The starting design is an antibody Fv modelled against a bacterial DUF2442 domain-containing protein.

Target sequence: MEKVIKVVPKEDFRLLITFNTGETKLFDARSYLEKGVFTKLKQPELFRQAYVAFDTVCWPGELDIAPETLYDASVPLSVCEDPPEYKSG

Starting design: VH: QITLKESGPTLVKPTQTLTLTCTFSGFSSSTGPGFASWIRQPPGKALEWLASISKSGSKNNNPSLKSRLTVTKDTSKNQVVLTMTNMDPVDTATYYCARELHYPGSNGRLDIWGQGTLVTVSS VL: DIQMTQSPSSLSTSVGDRVTITCRASQDIDDNLAWYQQKPGKAPKLLIYAASSLQSGVASRFSGSGSGTDFTFTISSLQPEDVATYFCQQDSSRERTFGQGTKLEIK

This is the structural model for those sequences.
Amino acid sequence: MEKVIKVVPKEDFRLLITFNTGETKLFDARSYLEKGVFTKLKQPELFRQAYVAFDTVCWPGELDIAPETLYDASVPLSVCEDPPEYKSG
Amino acid sequence: QITLKESGPTLVKPTQTLTLTCTFSGFSSSTGPGFASWIRQPPGKALEWLASISKSGSKNNNPSLKSRLTVTKDTSKNQVVLTMTNMDPVDTATYYCARELHYPGSNGRLDIWGQGTLVTVSS
Amino acid sequence: DIQMTQSPSSLSTSVGDRVTITCRASQDIDDNLAWYQQKPGKAPKLLIYAASSLQSGVASRFSGSGSGTDFTFTISSLQPEDVATYFCQQDSSRERTFGQGTKLEIK
Repeated sequence: MEKVIKVVPKEDFRLLITFNTGETKLFDARSYLEKGVFTKLKQPELFRQAYVAFDTVCWPGELDIAPETLYDASVPLSVCEDPPEYKSG
Repeated sequence: QITLKESGPTLVKPTQTLTLTCTFSGFSSSTGPGFASWIRQPPGKALEWLASISKSGSKNNNPSLKSRLTVTKDTSKNQVVLTMTNMDPVDTATYYCARELHYPGSNGRLDIWGQGTLVTVSS
Repeated sequence: DIQMTQSPSSLSTSVGDRVTITCRASQDIDDNLAWYQQKPGKAPKLLIYAASSLQSGVASRFSGSGSGTDFTFTISSLQPEDVATYFCQQDSSRERTFGQGTKLEIK
């Protein structure tokens, strides 16, 4: 059972996710932001507030994505470029 | 505007299973309830967190109650359901559901509470 | 789990007095602490979250401070309607825990 341990928001609505398996994977959230309540996350200032709760990725506004979805749709960091983090303030 | 209401039995016999339903009202979202928690309070005692469920259905249960707790949601009815097995007189308490709001680094604050329902466990 | 200890367990003061209630966590919880007010026969009401942030619609006489393990809740000038039991709650861990409560009464 996959569990999220750490999340780092990246530019262009991507997340760098560390799982309890020891794996670090890159999740591209862009297609999810087109659907329903997730459209709120098209605001980068809200998207970068991603955090870990319920062993998965959550955002303010009662949003989360199931950990199985994050694991299955993410690509291993070893096979992709690590995008820059959002700039500080 | 947004309200939560607990419903279910008020008297349960020892060893029986308790099922409580929390219904969200005044919510404009058709996708069902967001993050929710169940909390109980024995008469005259401290509050005890029981379980939480995320919008996507991910769950956290109080480990001191282990496998006795199941929390589920029915998004079409705007409901969150708590099931607690093997009830005992020490489980007599007022049971609350509450809405969770989160901020980064937290597991959630409880900003809207139902009125509570007293469940008595007695022969 | 993270134990939350409140002090005092009960308190009796006069209208207009400053009220201070403390809450200690058994381990560092950063600022992940909330304060609730519960009047007899009612559900708790959220007053303060993130240790010091005032919940919308809550009177400004209520405040909170602290981080790490030691937290303080203050009522700057006690009003008659503030008679209640006050609870702290940590939300740093998945096993959220509450303090045992402080019963506040007016002399």

The heavy chain makes most of the interface (numbering is sequential along each chain). Heavy Phe35, in CDR-H1, lies against target Phe54, Cys58, Glu62, Leu63 and Asp64. CDR-H2 touches target Phe54 and hydrogen-bonds to Asp64, while CDR-H3 meets target Tyr51, Phe54 and Glu62. Light Arg94 adds a salt bridge to target Asp55. All structures and binding effects here are computed, not measured, and reflect how a structure prediction model judges the interface.

## Heavy 56

What happens on changing heavy serine 56 to lysine? The calculation strongly disfavors it relative to the starting design, our first reference. Heavy Ser56, in CDR-H2, holds target Asp64 with both backbone and side-chain hydrogen bonds. The mutant cannot be placed reliably, but a long lysine probably fails to reproduce this close fit, even though its charge complements aspartate.

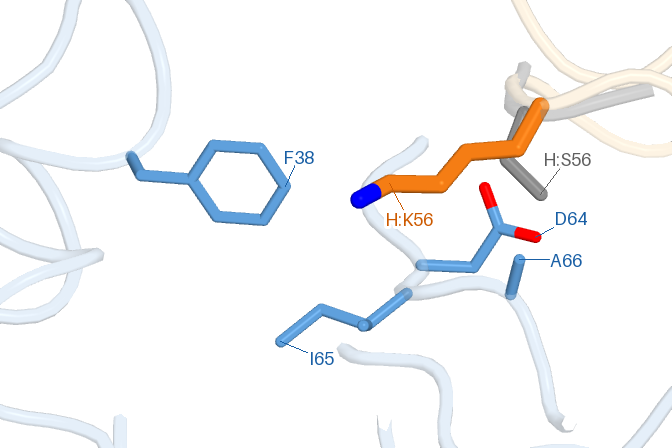
Heavy serine 56 to lysine is overlaid on the reference pose near target Phe38, Asp64, Ile65 and Ala66, with the old side chain gray, the new one orange and target residues blue. Throughout, dashed lines are the polar contacts of just the one model drawn; some don't hold up in repeat predictions, and the text doesn't count them.

## Heavy 35 and 58

How does heavy phenylalanine 35 to tyrosine fare alongside heavy serine 58 to asparagine? The pair underperforms in silico. Heavy Phe35 is surrounded by target residues, whereas heavy Ser58 only grazes target Phe54, Thr56, Asp64 and Pro67. The mutant's pose is uncertain, and this comparison cannot apportion the loss between the mutations.

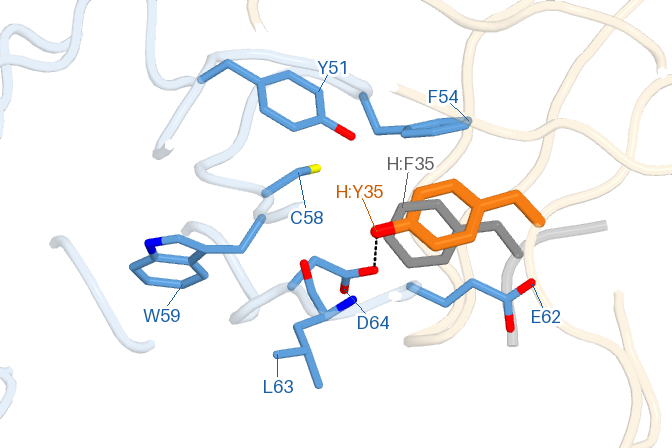
Heavy phenylalanine 35 to tyrosine is shown among target Tyr51, Phe54, Cys58, Trp59, Glu62, Leu63 and Asp64.

## Heavy 55 and 102

What about heavy lysine 55 to tyrosine with heavy histidine 102 to arginine? This mutant is a poorer predicted binder. In the reference, heavy Lys55 makes a backbone hydrogen bond to target Asp64, and heavy His102 rests against target Tyr51 and Phe54. No dependable pose emerges, and either mutation could be responsible.

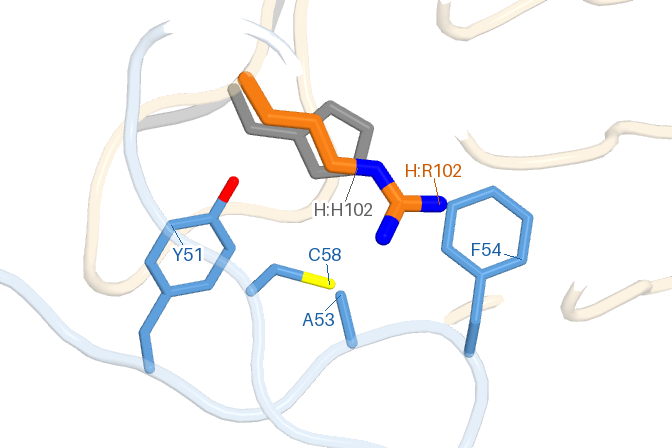
Heavy histidine 102 to arginine is overlaid on the reference pose beside target Tyr51, Ala53, Phe54 and Cys58.

## Heavy 35

What does heavy phenylalanine 35 to tyrosine do alone? It is expected to hurt binding. The only addition is a hydroxyl, on a ring nestled among target Phe54, Cys58 and the Glu62 to Asp64 loop. The new contacts are uncertain, but the site may lack the room or the hydrogen-bond partner that a buried hydroxyl needs.

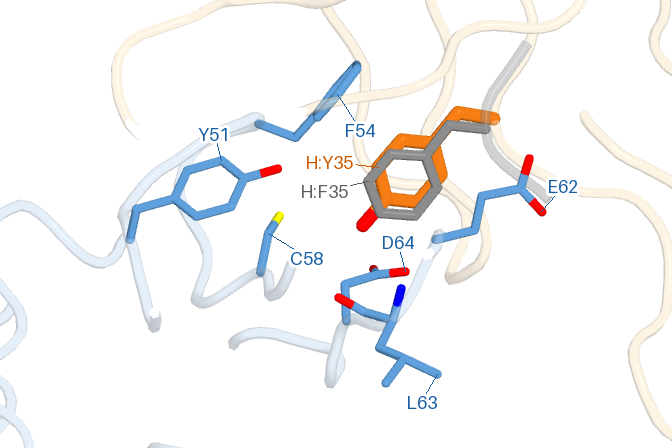
Heavy phenylalanine 35 to tyrosine appears with target Tyr51, Phe54, Cys58, Glu62, Leu63 and Asp64.

## Heavy 102

And heavy histidine 102 to arginine by itself? The calculation disfavors it. Histidine offers a compact ring to the aromatic side chains of target Tyr51 and Phe54. A long, charged arginine plausibly suits that surface less well, although there is no trustworthy pose to confirm this.

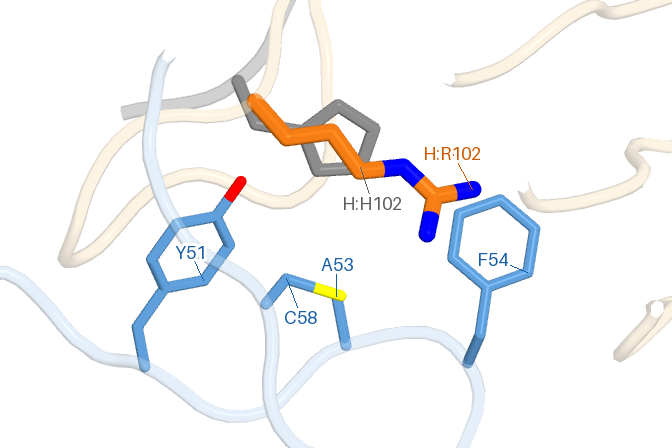
Heavy histidine 102 to arginine is superimposed on the reference pose near target Tyr51, Ala53, Phe54 and Cys58.

## Heavy 53

What follows from changing heavy isoleucine 53 to methionine? The mutation is predicted to diminish binding. Heavy Ile53 only brushes target Phe54, and the mutant has no settled placement, so contacts do not explain the result. The branched isoleucine may help shape CDR-H2.

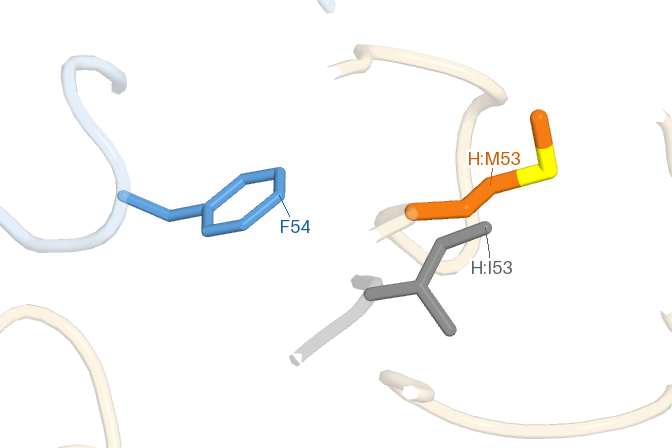
Heavy isoleucine 53 to methionine is shown near target Phe54.

## Light 32

How does the design respond to light asparagine 32 to lysine? The mutant outperforms in silico and becomes the reference. Neither side chain at this CDR-L1 position keeps a steady hold on the target, so the effect appears indirect.

Elsewhere, heavy Thr31 gains contact with target Val37, heavy Glu100 with target Phe54, and heavy His102 with target Ala53. Heavy Phe35 loses its packing against target Cys58, as does heavy His102 against target Tyr51. The lysine may alter how the whole Fv sits.

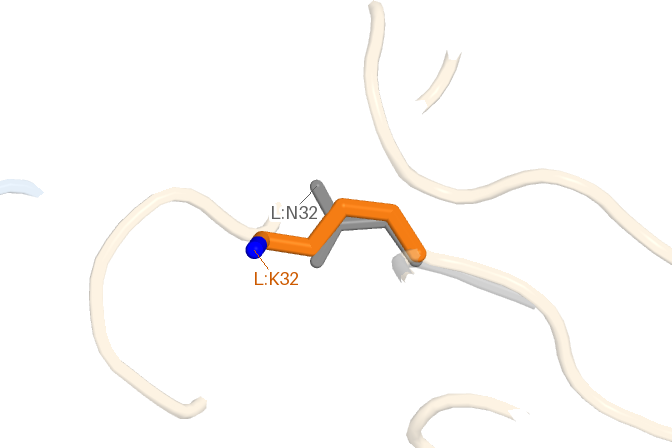
Light asparagine 32 to lysine is shown with the earlier binder laid onto the mutant's pose and no target residue near enough to draw.

## Heavy 55

What is the effect of heavy lysine 55 to arginine? It is predicted to boost binding and is carried forward. In the reference, the lysine touches target Glu62 and makes a backbone hydrogen bond to Asp64. Arginine keeps that bond, adds one to the backbone of target Glu62 and leans on Leu63. Its broad guanidinium group, rich in hydrogen-bond donors, probably suits this loop. Light Arg94 also gains packing against target Asp55.

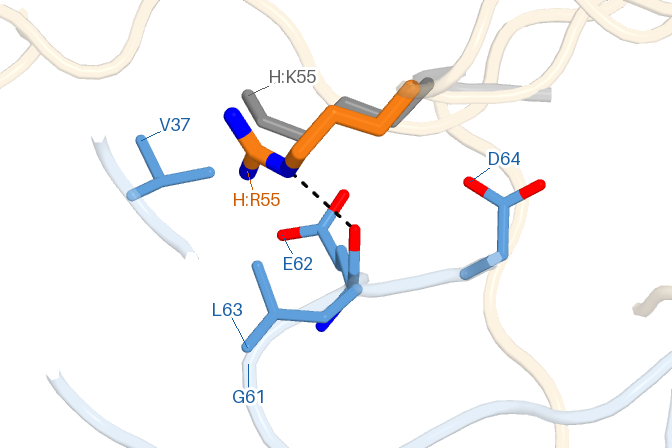
Heavy lysine 55 to arginine is shown with target Val37, Gly61, Glu62, Leu63 and Asp64.

## Heavy 100 and 103

What comes of pairing heavy glutamate 100 to leucine with heavy tyrosine 103 to phenylalanine? The calculation favors the pair, and both join the reference. Like the glutamate, heavy Leu100 touches target Phe54, but it offers the ring a nonpolar partner. Heavy Tyr103 only skims target Tyr51, Val52 and Ala53, whereas phenylalanine settles against target Pro60.

Heavy Phe35 gains packing with target Cys58 and Leu63, and heavy Arg55 with target Val37. In exchange, CDR-H3 loses its packing on target Ala53 and its backbone hydrogen bonds to Val52 and Phe54. Better hydrophobic packing may outweigh these losses, though this mutant cannot separate the two mutations.

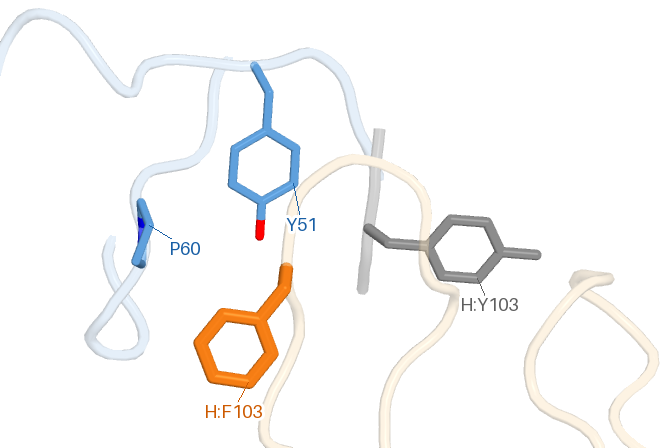
Heavy tyrosine 103 to phenylalanine is shown beside target Tyr51 and Pro60.

## Heavy 104

How does heavy proline 104 to tyrosine fare? It gives a far poorer predicted binder, with no reliable pose. Heavy Pro104 fits against target Tyr51 and Pro60. Proline is compact and restricts the backbone, so tyrosine may both crowd the site and loosen CDR-H3.

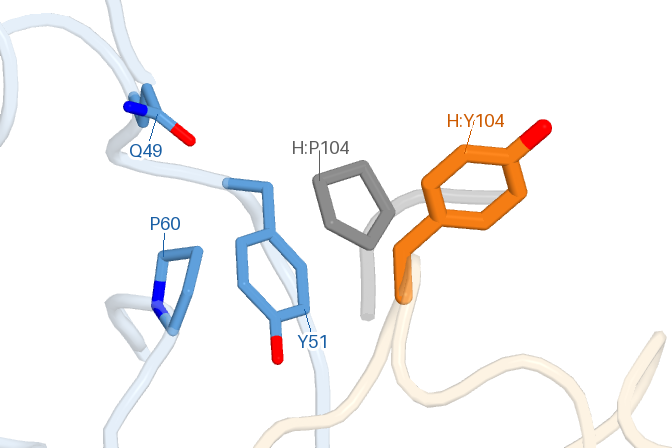
Heavy proline 104 to tyrosine is overlaid on the reference pose near target Gln49, Tyr51 and Pro60.

## Heavy 55 and 58

What if heavy arginine 55 to aspartate accompanies heavy serine 58 to methionine? Together they are expected to hurt binding severely. In the reference, heavy Arg55 engages target Val37, Glu62 and Asp64, and heavy Ser58 lies against target Phe54. Aspartate might repel the acidic loop and methionine might be too bulky, but neither is tested alone and the mutant's contacts are unresolved.

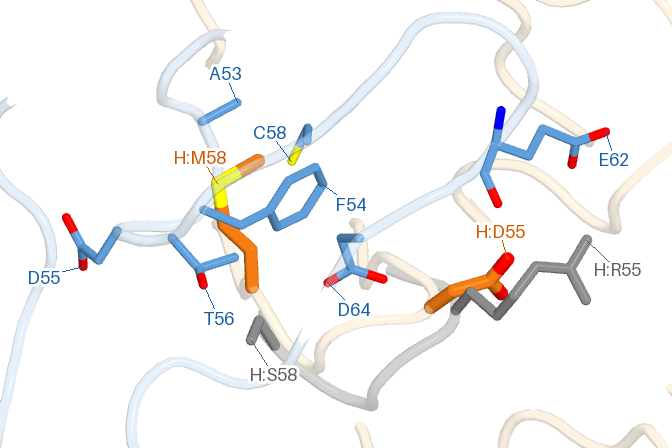
Heavy serine 58 to methionine and heavy arginine 55 to aspartate are overlaid on the reference pose near target Phe54, Thr56, Glu62, Asp64 and their neighbors.

## Heavy 35 and 60

Where does heavy phenylalanine 35 to tyrosine plus heavy asparagine 60 to arginine lead? The mutant underperforms in silico by a wide margin. Both original residues touch target Phe54, and enlarging them could crowd it, though the model finds no convincing placement. The tyrosine is disfavored alone in an earlier background, so the arginine's share is unclear.

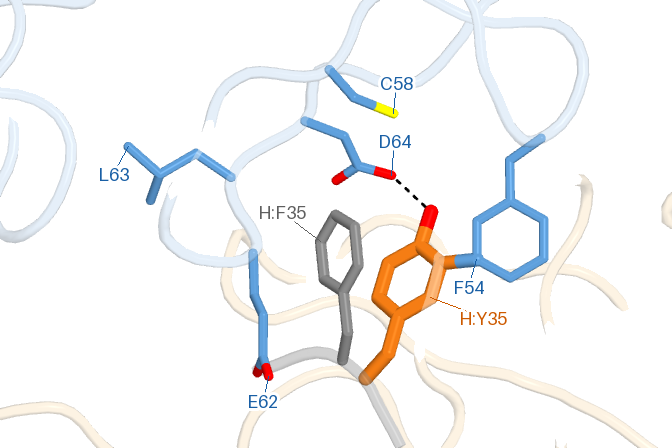
Heavy phenylalanine 35 to tyrosine is shown against target Phe54, Cys58, Glu62, Leu63 and Asp64.

## Heavy 103

With heavy Leu100 in place, what does heavy phenylalanine 103 to tyrosine do? It is predicted to diminish binding. The ring leaves target Pro60 and again only skims Tyr51, Val52 and Ala53. CDR-H3 picks up other contacts, including a backbone hydrogen bond to target Val52, but heavy Phe35 loses target Cys58 and Leu63, and heavy Ser56 loses target Ala66. This isolates a preference for phenylalanine, probably because the ring sits better on Pro60 without a hydroxyl.

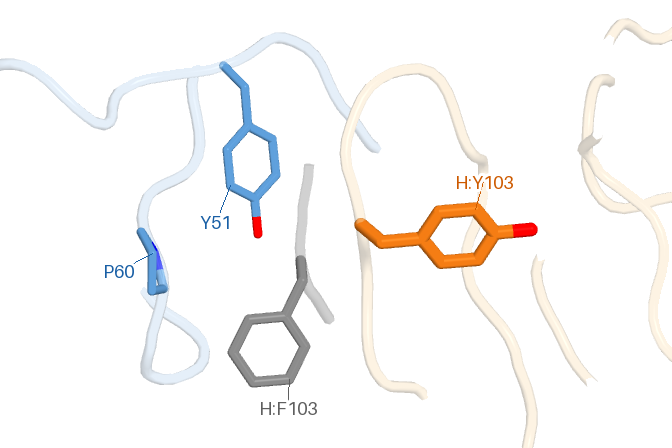
Heavy phenylalanine 103 to tyrosine is shown beside target Tyr51 and Pro60.

## Heavy 104 again

What about heavy proline 104 to tryptophan? The calculation strongly disfavors it. Proline's fit against target Tyr51 and Pro60 gives way to an uncertain pose. Both large aromatics fare poorly here, suggesting a need for proline's size, its rigidity or both.

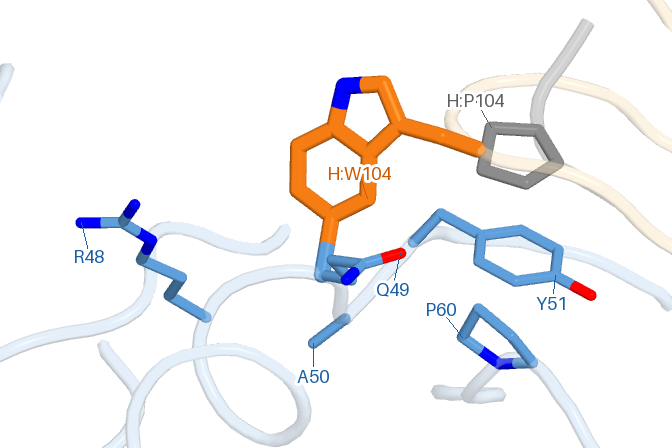
Heavy proline 104 to tryptophan appears with target Arg48, Gln49, Ala50, Tyr51 and Pro60.

## Heavy 99

What results from heavy arginine 99 to tyrosine? The mutant is a much poorer predicted binder. Arginine lies against target Glu62 and forms a salt bridge with it. Tyrosine still touches that glutamate and even hydrogen-bonds to it, so the missing positive charge is the likely cause.

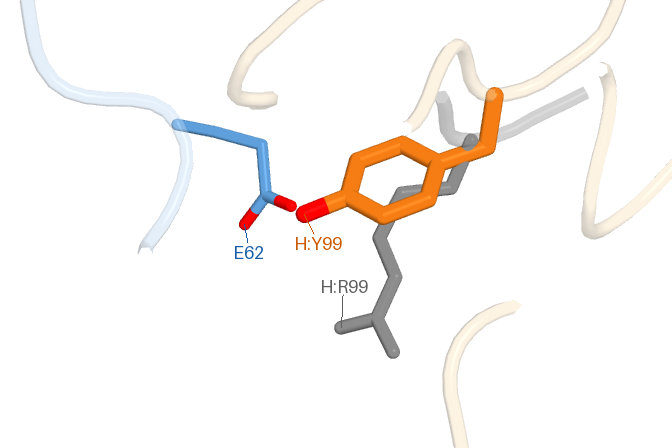
Heavy arginine 99 to tyrosine is shown with target Glu62.

## Heavy 60

How does heavy asparagine 60 to alanine compare with the reference? It is predicted to diminish binding sharply. Asparagine rests against target Phe54, which alanine scarcely reaches. Heavy Ser58 also loses its packing on that ring, and heavy Phe103 loses target Pro60, suggesting that the asparagine helps seat the wider interface.

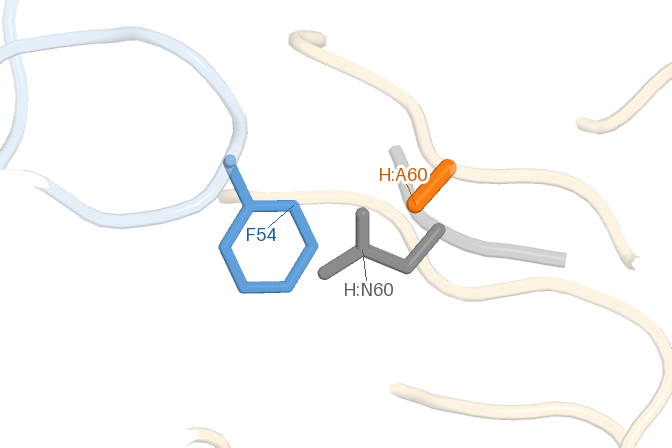
Heavy asparagine 60 to alanine is shown with target Phe54.

## What the predictions favor

The best design carries light asparagine 32 to lysine, heavy lysine 55 to arginine, heavy glutamate 100 to leucine and heavy tyrosine 103 to phenylalanine. It far outperforms the start in silico, and its interface is predicted with moderate confidence.

Final design: VH: QITLKESGPTLVKPTQTLTLTCTFSGFSSSTGPGFASWIRQPPGKALEWLASISRSGSKNNNPSLKSRLTVTKDTSKNQVVLTMTNMDPVDTATYYCARLLHFPGSNGRLDIWGQGTLVTVSS VL: DIQMTQSPSSLSTSVGDRVTITCRASQDIDDKLAWYQQKPGKAPKLLIYAASSLQSGVASRFSGSGSGTDFTFTISSLQPEDVATYFCQQDSSRERTFGQGTKLEIK

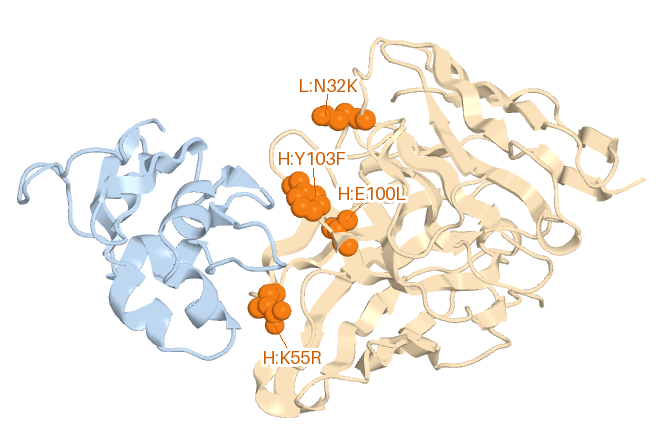
The whole final complex is shown with the target pale blue, the binder pale orange and the side chains that differ from the start as orange spheres.

The predictions favor close packing around target Phe54, with phenylalanine at heavy 35, asparagine at heavy 60 and histidine at heavy 102, which also hydrogen-bonds to target Tyr51. Leucine at heavy 100 fits there too, though its own contribution is not established. At target Tyr51 and Pro60, the preferred partners are nonpolar: heavy Phe103 and the compact heavy Pro104.

Along the acidic loop bearing target Glu62 and Asp64, the calculation favors a salt-bridging arginine at heavy 99, a hydrogen-bonding arginine at heavy 55 and a small serine at heavy 56. Lysine at light 32 is expected to help indirectly.

On the heavy chain, the predictions argue against a ring hydroxyl at 35 or 103, long cationic side chains at 56 or 102, large aromatics at 104, methionine at 53, trimming 60 to alanine, and giving up the charge at 99.